# Exploring a minibinder for an Mrr domain protein, substitution by substitution

The target was a restriction endonuclease type IV Mrr domain-containing protein from Bdellovibrionota, possibly just one domain of it.

Target sequence: MSSLVKKFVTSCTLTFKAFEHEVIISKNQSNMWNFMAVNKRKDKVYAVYCAPRLASAKALVKVAMKKVPPDARLVVVTSEFTIEEKMQAEQDGYTLVTLSLLSKYGTEMLDLRQRDGEEVSNLLSA

The starting design was a 66-residue helical minibinder: NLDISDDELRRAIRTLRRLMRALRRNAGDRAATAEARAETLDLILDFGDNPRFEAADDALLREAAQ

Predicted complex (target, then binder):
């Protein structure tokens, strides 16, 4: 896994943690997602597939849809997508979001945590 | 088939704004904000790929910034 992809996955995990979800990293290479995100009540489970460039991953997303457990929802996080890609995700039944959309609200979560006096730069430099 | 009524969409956006205001009001209280932080993600994931939600959310954010 390239350094760029690793950093993208790390950013996604930090964002889901900011929303108070437990992140469970998959070490199983046959899984088509990078981590599972589970809320505190454990009644919502997300399988998160991190694809910085969705165009390069479309076939793998289709495989992920077939493999995702029935109790989980597939969430594909990308850097950006076209209108056609968004429409395809709706037709296929997976959630497609950009990291920037999640970060818009996740930054608000981090800012709220930082009001306890901690430096924001230390968290964002990781 | 994404047949979301106008009322459901409007309620989702009002819920998001209420959650964000509650989070800001209780800033620094990790236990008090934990459920609201998780609910905000669920709401964004439920409606985030809906173009009507994005347009309405942007309009509400513009109003709040004024």
């Amino acid at each position: 896994m390239s350094s760029l992809v690793k950093k993208f996955v790390t950013s996604c995990t930090l964002t889901f943690k900011a929303f108070e979800h437990e992140v469970i990293i998959s070490k199983n290479q046959s899984n088509m997602w990078n981590f599972m995100a589970v809320n505190k009540r454990k009644d919502k489970v997300y399988a998160v597939y991190c694809a910085p460039r969705l165009a390069s991953a479309k076939a793998l997303v289709k495989v992920a849809m077939k493999k995702v457990p029935p109790d989980a929802r597939l969430v594909v996080v990308t850097s950006e997508f076209t209108i056609e890609e968004k429409m395809q995700a709706e037709q296929d039944g997976y959630t497609l979001v950009t990291l920037s959309l999640l970060s818009k609200y996740g930054t608000e979560m981090l800012d709220l945590r930082q009001r306890d006096g901690e430096e924001v730069s230390n968290l964002l430099s990781a | 088939n994404l047949d979301i009524s106008d009322d459901e969409l409007r309620r989702a956006i009002r819920t998001l704004r209420r959650l964000m205001r509650a989070l800001r009001r209780n800033a620094g209280d990790r236990a008090a904000t934990a459920e609201a932080r998780a609910e905000t993600l669920d709401l964004i994931l439920d409606f985030g790929d809906n173009p009507r939600f994005e347009a309405a959310d942007d309009a509400l954010l513009r109003e709040a910034a004024q």

The site combined target helices carrying F16, F19, L101, Y105 and M109 with strands carrying Y46, V75, T95 and V97. Charged residues such as E20, R73 and K104 lay alongside. Every structure here, and every gain, loss or draw, was computed rather than measured.

Substitutions always refer to the binder. Each candidate was made from the current lead, initially the starting design, and compared with it.

## 1. L2->I

Binder L2, in the opening loop, only grazed target E90. Basically, L2->I pushed predicted binding nowhere. Isoleucine brushed target I83, K86, M87 and E90, probably too lightly to matter.

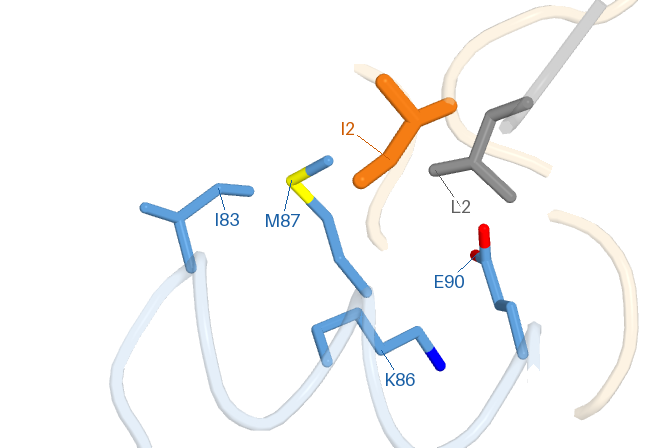
L2->I near target I83, K86, M87 and E90, with the old side chain gray, the new one orange and target residues blue. Here and below, any dashes link polar atoms that lie close in one sampled model; the text follows the consensus of the predictions, so the two can differ.

## 2. L16->I + L45->Q

Binder L16, in helix 1, had no steady target contact. L45, in helix 2, packed against target Y46, V75, T95 and V97, and its backbone hydrogen-bonded to R73. With both substitutions, the binder was expected to bind far less tightly. No reliable pose emerged. A polar amide in a greasy pocket was a plausible cause, though this pair could not settle it.

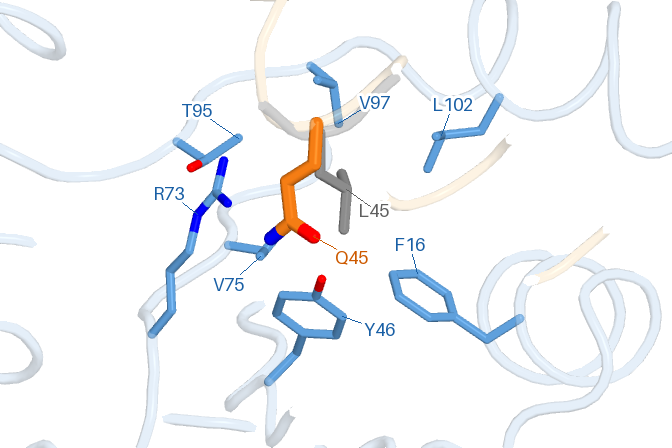
L45->Q among target Y46, V75, T95 and V97.

## 3. L23->R + L41->K

Binder L23, in helix 1, rested on target M109, while L41, in helix 2, nestled among target F16, F19, H21 and Y46. The pair left the predicted hold on the target much looser. The binder could not be placed confidently. Both substitutions put charge where hydrophobic packing had been, so either might have been responsible.

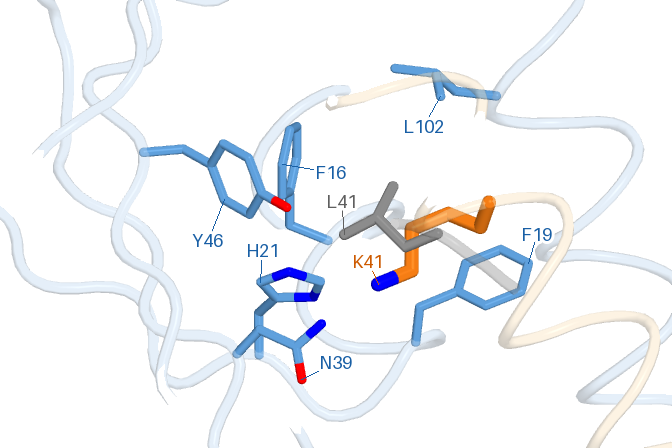
L41->K beside target F16, F19, H21 and Y46.

## 4. R30->P

Binder R30, in helix 2, barely reached target E20. The R30->P variant showed essentially unchanged predicted binding. The pose shifted and proline made no lasting contact, suggesting that the arginine had contributed little.

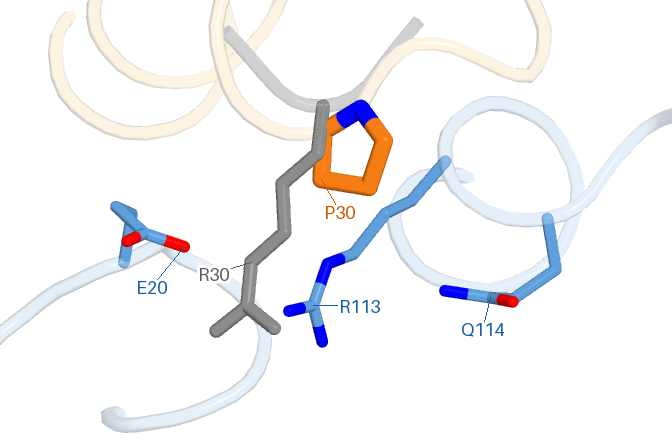
R30->P with target E20, R113 and Q114.

## 5. P51->R

Binder P51, in helix 3, had no stable contact with the target. Modelling P51->R suggested about the same binding. Arginine found no partner either, which probably explained the draw.

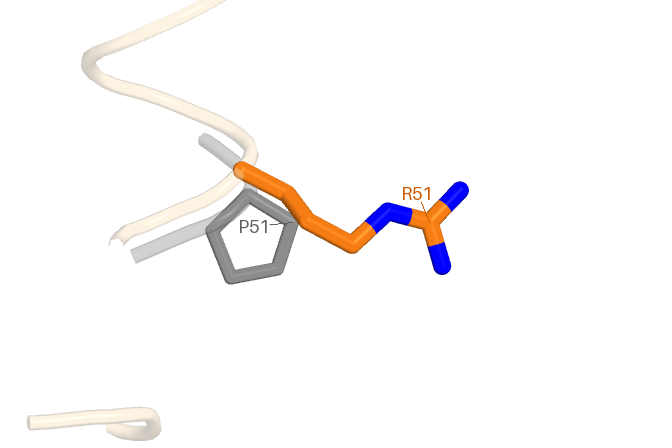
P51->R, with no target residue close enough to draw.

## 6. L45->F + E54->N

Binder L45 occupied the pocket formed by target Y46, V75, T95 and V97, whereas E54, in helix 3, touched nothing consistently. Per the model, L45->F + E54->N probably impaired recognition of the target. Phenylalanine kept those neighbors and also reached target F16, while asparagine stayed unengaged. Elsewhere, binder D42 met target K44, but binder M20 lost target M109. The ring may have fitted awkwardly, though its effect was not isolated.

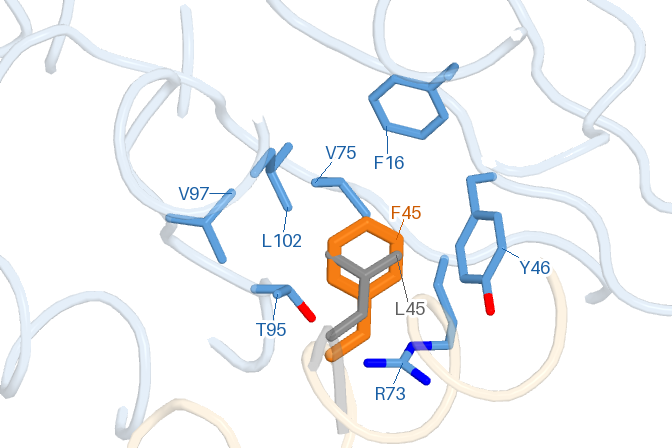
L45->F among target F16, Y46, V75, T95 and V97.

## 7. A38->I + L45->F

Binder A38, in helix 2, shared a backbone hydrogen bond with target F19, and L45 sat in its pocket by target Y46. Basically, the pair left predicted binding where it was. In a shifted pose, I38 packed against target H21, N39 and K40, and F45 added target F16, but both positions lost their backbone hydrogen bonds. Gains and losses may have cancelled.

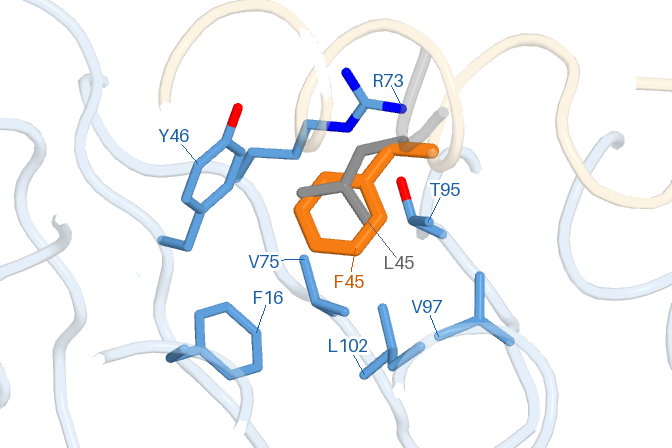
L45->F with target F16, Y46, R73 and V97.

## 8. L61->I

Binder L61, in helix 3, skimmed target K104. With L61->I, the binder was expected to bind just as tightly. Isoleucine had no steady contact. As the pose moved, binder E54 gained a salt bridge to target K104 and binder M20 left target M109, perhaps an even trade.

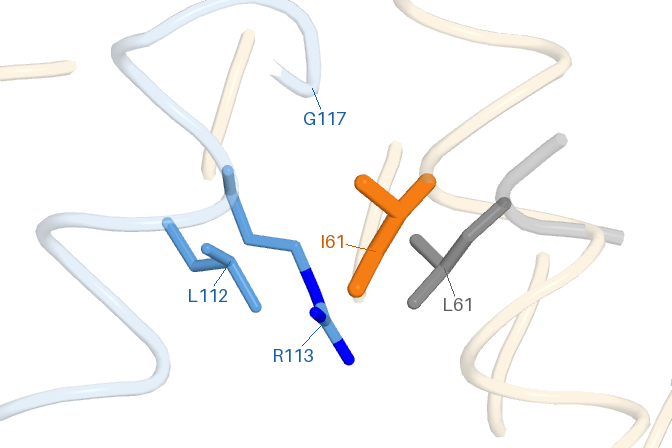
L61->I near target L112, R113 and G117.

## 9. N50->L

Binder N50, in the loop after helix 2, made no persistent target contact. N50->L left the modelled grip as it was. Leucine merely grazed target E90, an unpromising partner for a greasy side chain. New hydrogen bonds from binder D42 to target H21 and N39 brought no evident benefit.

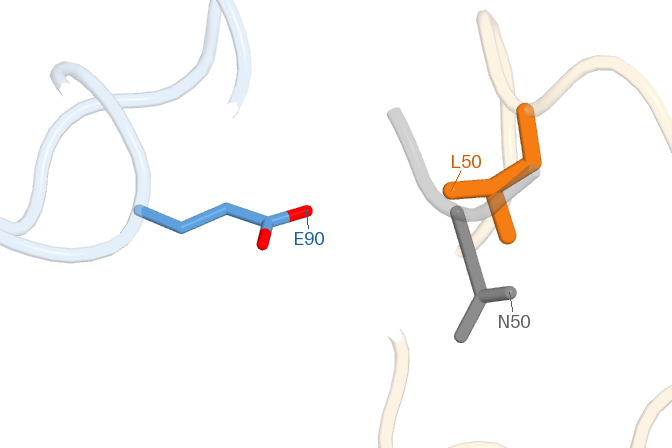
N50->L beside target E90.

## 10. I44->W + L45->E

Binder I44, in helix 2, leaned on target L101 and Y105, next to L45 in its hydrophobic pocket. This variant showed sharply reduced predicted binding. It had no dependable pose. Burying glutamate is costly, and tryptophan may have been too bulky, but their effects could not be separated.

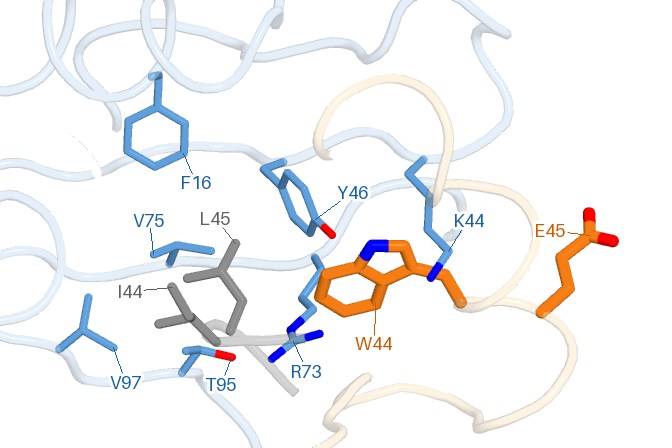
L45->E + I44->W with target F16, Y46, V75 and V97.

## 11. L45->A

Binder L45 spanned target Y46, V75, T95 and V97. Modelling L45->A suggested much poorer binding. Alanine packed only against Y46, with a backbone hydrogen bond to T95. The pose shifted, helix 1 lost target M109, and binder E35 lost its salt bridge to target R41. A methyl group was apparently too small to anchor the helix.

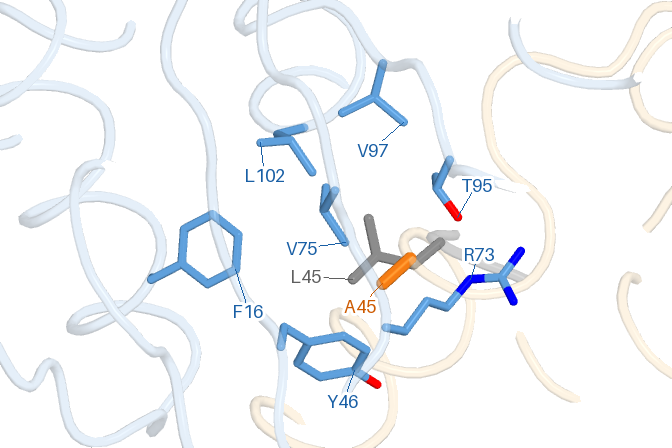
L45->A among target Y46, V75, T95 and V97.

## 12. L45->Q

Binder L45, in the same pocket by target V75 and V97, now became glutamine with no accompanying substitution. Per the model, L45->Q probably impaired recognition severely. No convincing pose was found, so this substitution alone could account for candidate 2. Glutamine is near leucine in size, which pointed to polarity as the problem.

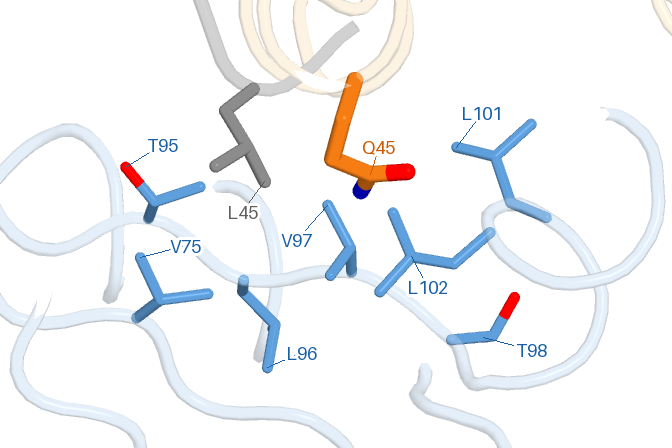
L45->Q near target V75, T95, V97 and L102.

## 13. E54->F

Binder E54 had no regular partner on the target. Basically, E54->F did not move predicted binding. The ring barely met target K104, seemingly finding little to pack against. Binder R30 gained a salt bridge to target E20, while binder D58 lost its bridge to K104.

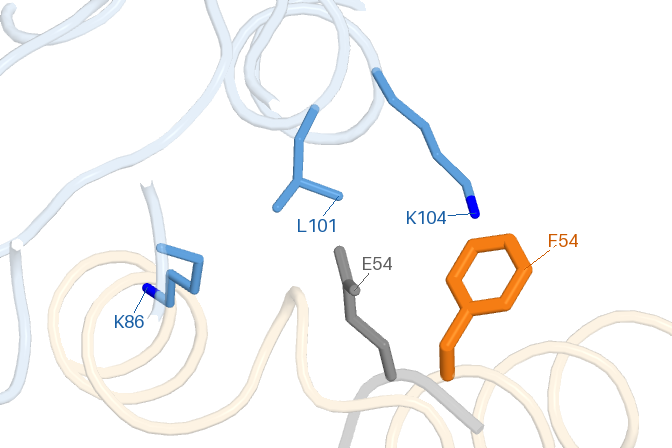
E54->F with target K86, L101 and K104.

## 14. L41->K

Binder L41 lay among the rings of target F16, F19, H21 and Y46. With L41->K alone, the binder was expected to bind far more weakly. Its placement became uncertain, probably because lysine would have to shed water to enter that aromatic cluster. This was enough to explain candidate 3, leaving the effect of L23->R unknown.

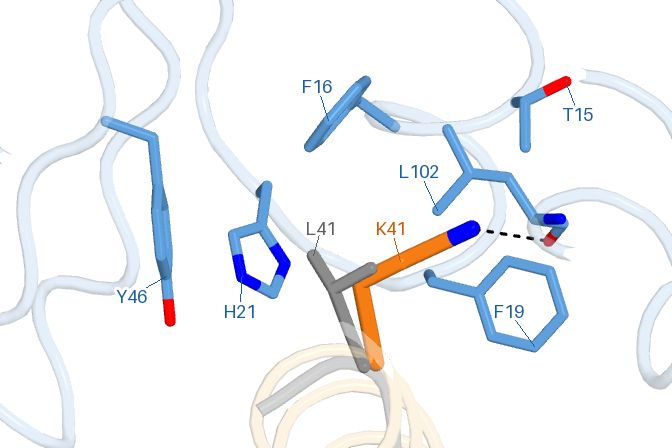
L41->K among target F16, F19, H21 and Y46.

## 15. A38->H + E54->R

Binder A38 hydrogen-bonded to target F19 through the backbone, and E54 was unengaged. The pair left the predicted hold about the same. Histidine packed against target E20, H21, N39 and K40 and hydrogen-bonded to the backbones of E20 and K40. However, R54 sat near the like-charged target K104, and binder R37 lost its salt bridge to E20, possibly offsetting any gain.

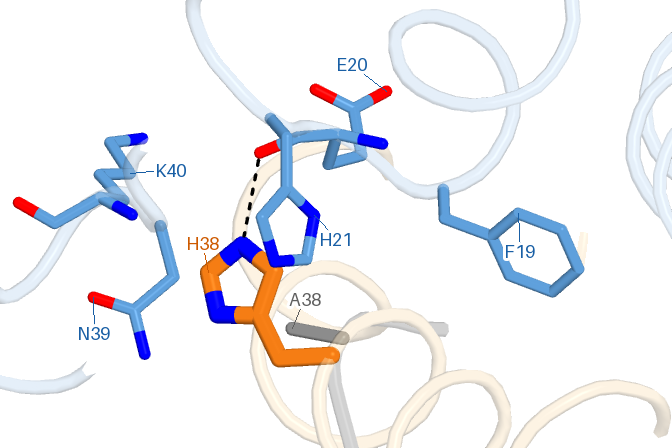
A38->H beside target E20, H21, N39 and K40.

## 16. L45->F

Binder L45, packed against target Y46, V75, T95 and V97, was changed to phenylalanine on its own. The variant showed reduced predicted binding. The ring added target F16, but the pose shifted and the backbone hydrogen bond to target R73 disappeared. The pocket seemed to suit leucine's shape better, and A38->I may have compensated in candidate 7.

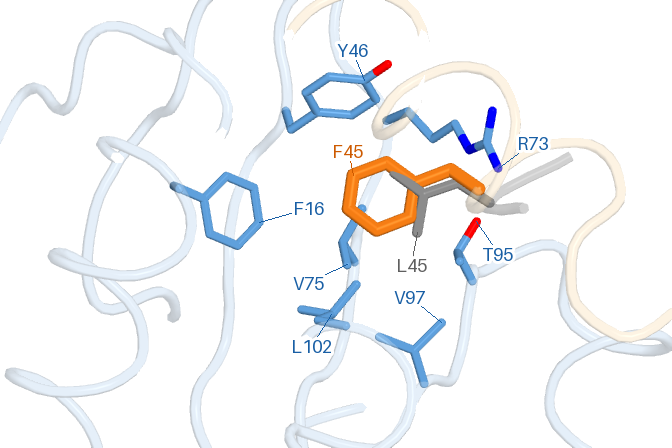
L45->F with target F16, Y46, R73, V75 and V97.

## 17. I44->H

Binder I44 packed against target L101 and Y105. Modelling I44->H suggested far poorer binding. There was no trustworthy pose to inspect, but a polar ring was probably a poor match for a hydrophobic spot that had held a branched aliphatic side chain.

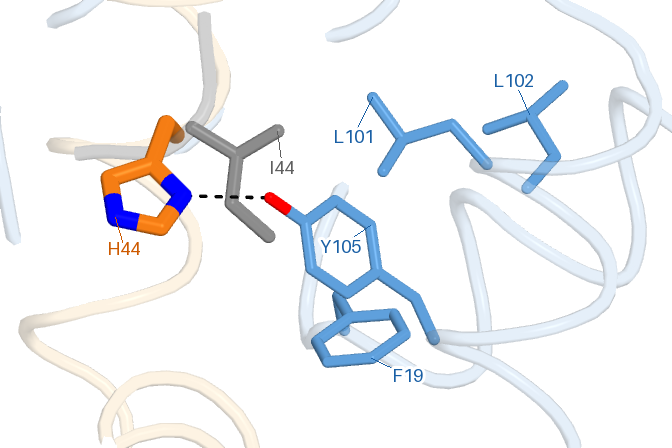
I44->H near target F19, L101, L102 and Y105.

## 18. I44->V + D49->M

Binder I44 rested on target L101 and Y105, while D49, in the following loop, only brushed target K86 and L96. Per the model, I44->V + D49->M probably enhanced recognition, and this candidate became the current lead.

Valine kept both of isoleucine's partners, and methionine packed against target F81, V97 and L101. The pose shifted, bringing binder L23 and R24 onto target R113 and breaking the salt bridges from binder D57 and D58 to target K104. Methionine's reach into a hydrophobic patch was a likely explanation, although neither substitution was tested alone.

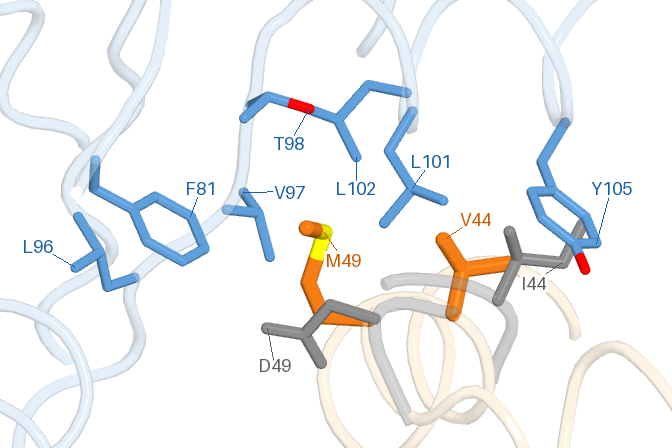
D49->M + I44->V with target F81, V97, L101 and Y105.

## 19. D57->F

In the current lead, binder D57, in helix 3, hydrogen-bonded to target Y105 and formed a salt bridge with target R113. Basically, D57->F pushed predicted binding upward, and it was carried forward.

Phenylalanine packed against target Y105, E108 and M109. Binder L16 reached M109, the backbone of binder G48 hydrogen-bonded to Y105, and binder D58 regained target K104. Binder L23 and R24 left R113, and V44 lost target L101. Covering the tyrosine and methionine with a ring was probably worth more than aspartate's polar contacts.

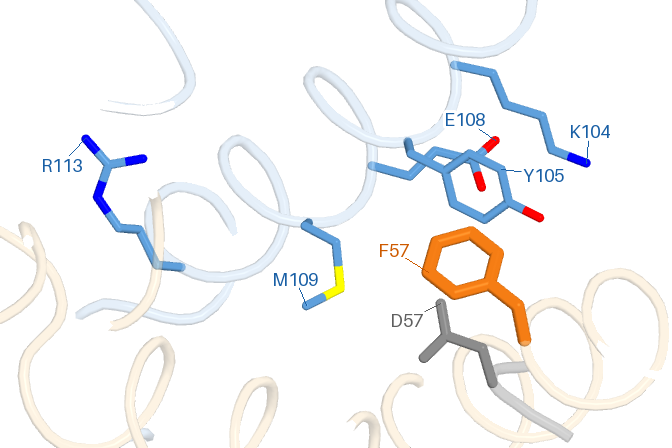
D57->F beside target Y105, E108, M109 and R113.

## What this target wants

The best design carried I44->V + D49->M + D57->F. Its modelled interface was confident, and it was predicted to bind far better than the start.

Final sequence: NLDISDDELRRAIRTLRRLMRALRRNAGDRAATAEARAETLDLVLDFGMNPRFEAAFDALLREAAQ

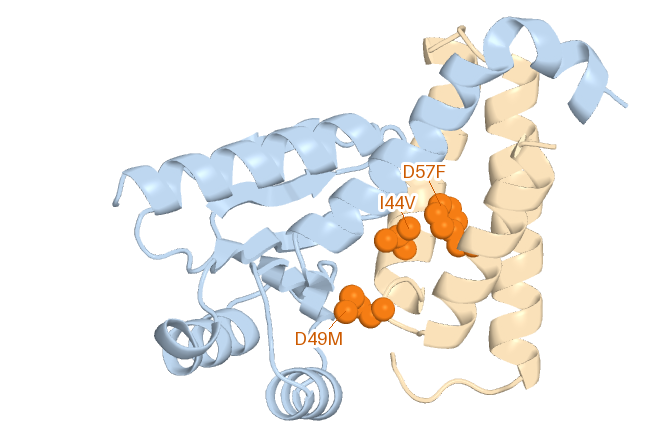
The final complex, with the target pale blue, the binder pale orange and side chains that differ from the start as orange spheres.

The predictions favored a hydrophobic core on binder helix 2: leucine at 41 among target F16, F19, H21 and Y46, leucine at 45 against target Y46, V75, T95 and V97, and a compact aliphatic residue at 44 beside target Y105. They also favored extending that core with methionine at 49, alongside V44, toward target F81, V97 and L101, and phenylalanine at 57 over target Y105 and M109.

Salt bridges bordered the final core, including binder R37 to target E20, binder D46 to target R73 and binder D58 to target K104, though none was tested directly. Substitutions at binder positions 2, 30, 38, 50, 51, 54 and 61 brought no clear predicted gain.

The predictions argued against charge at binder position 41, a polar ring at 44, and a polar or tiny side chain at 45, where even phenylalanine did less well than leucine.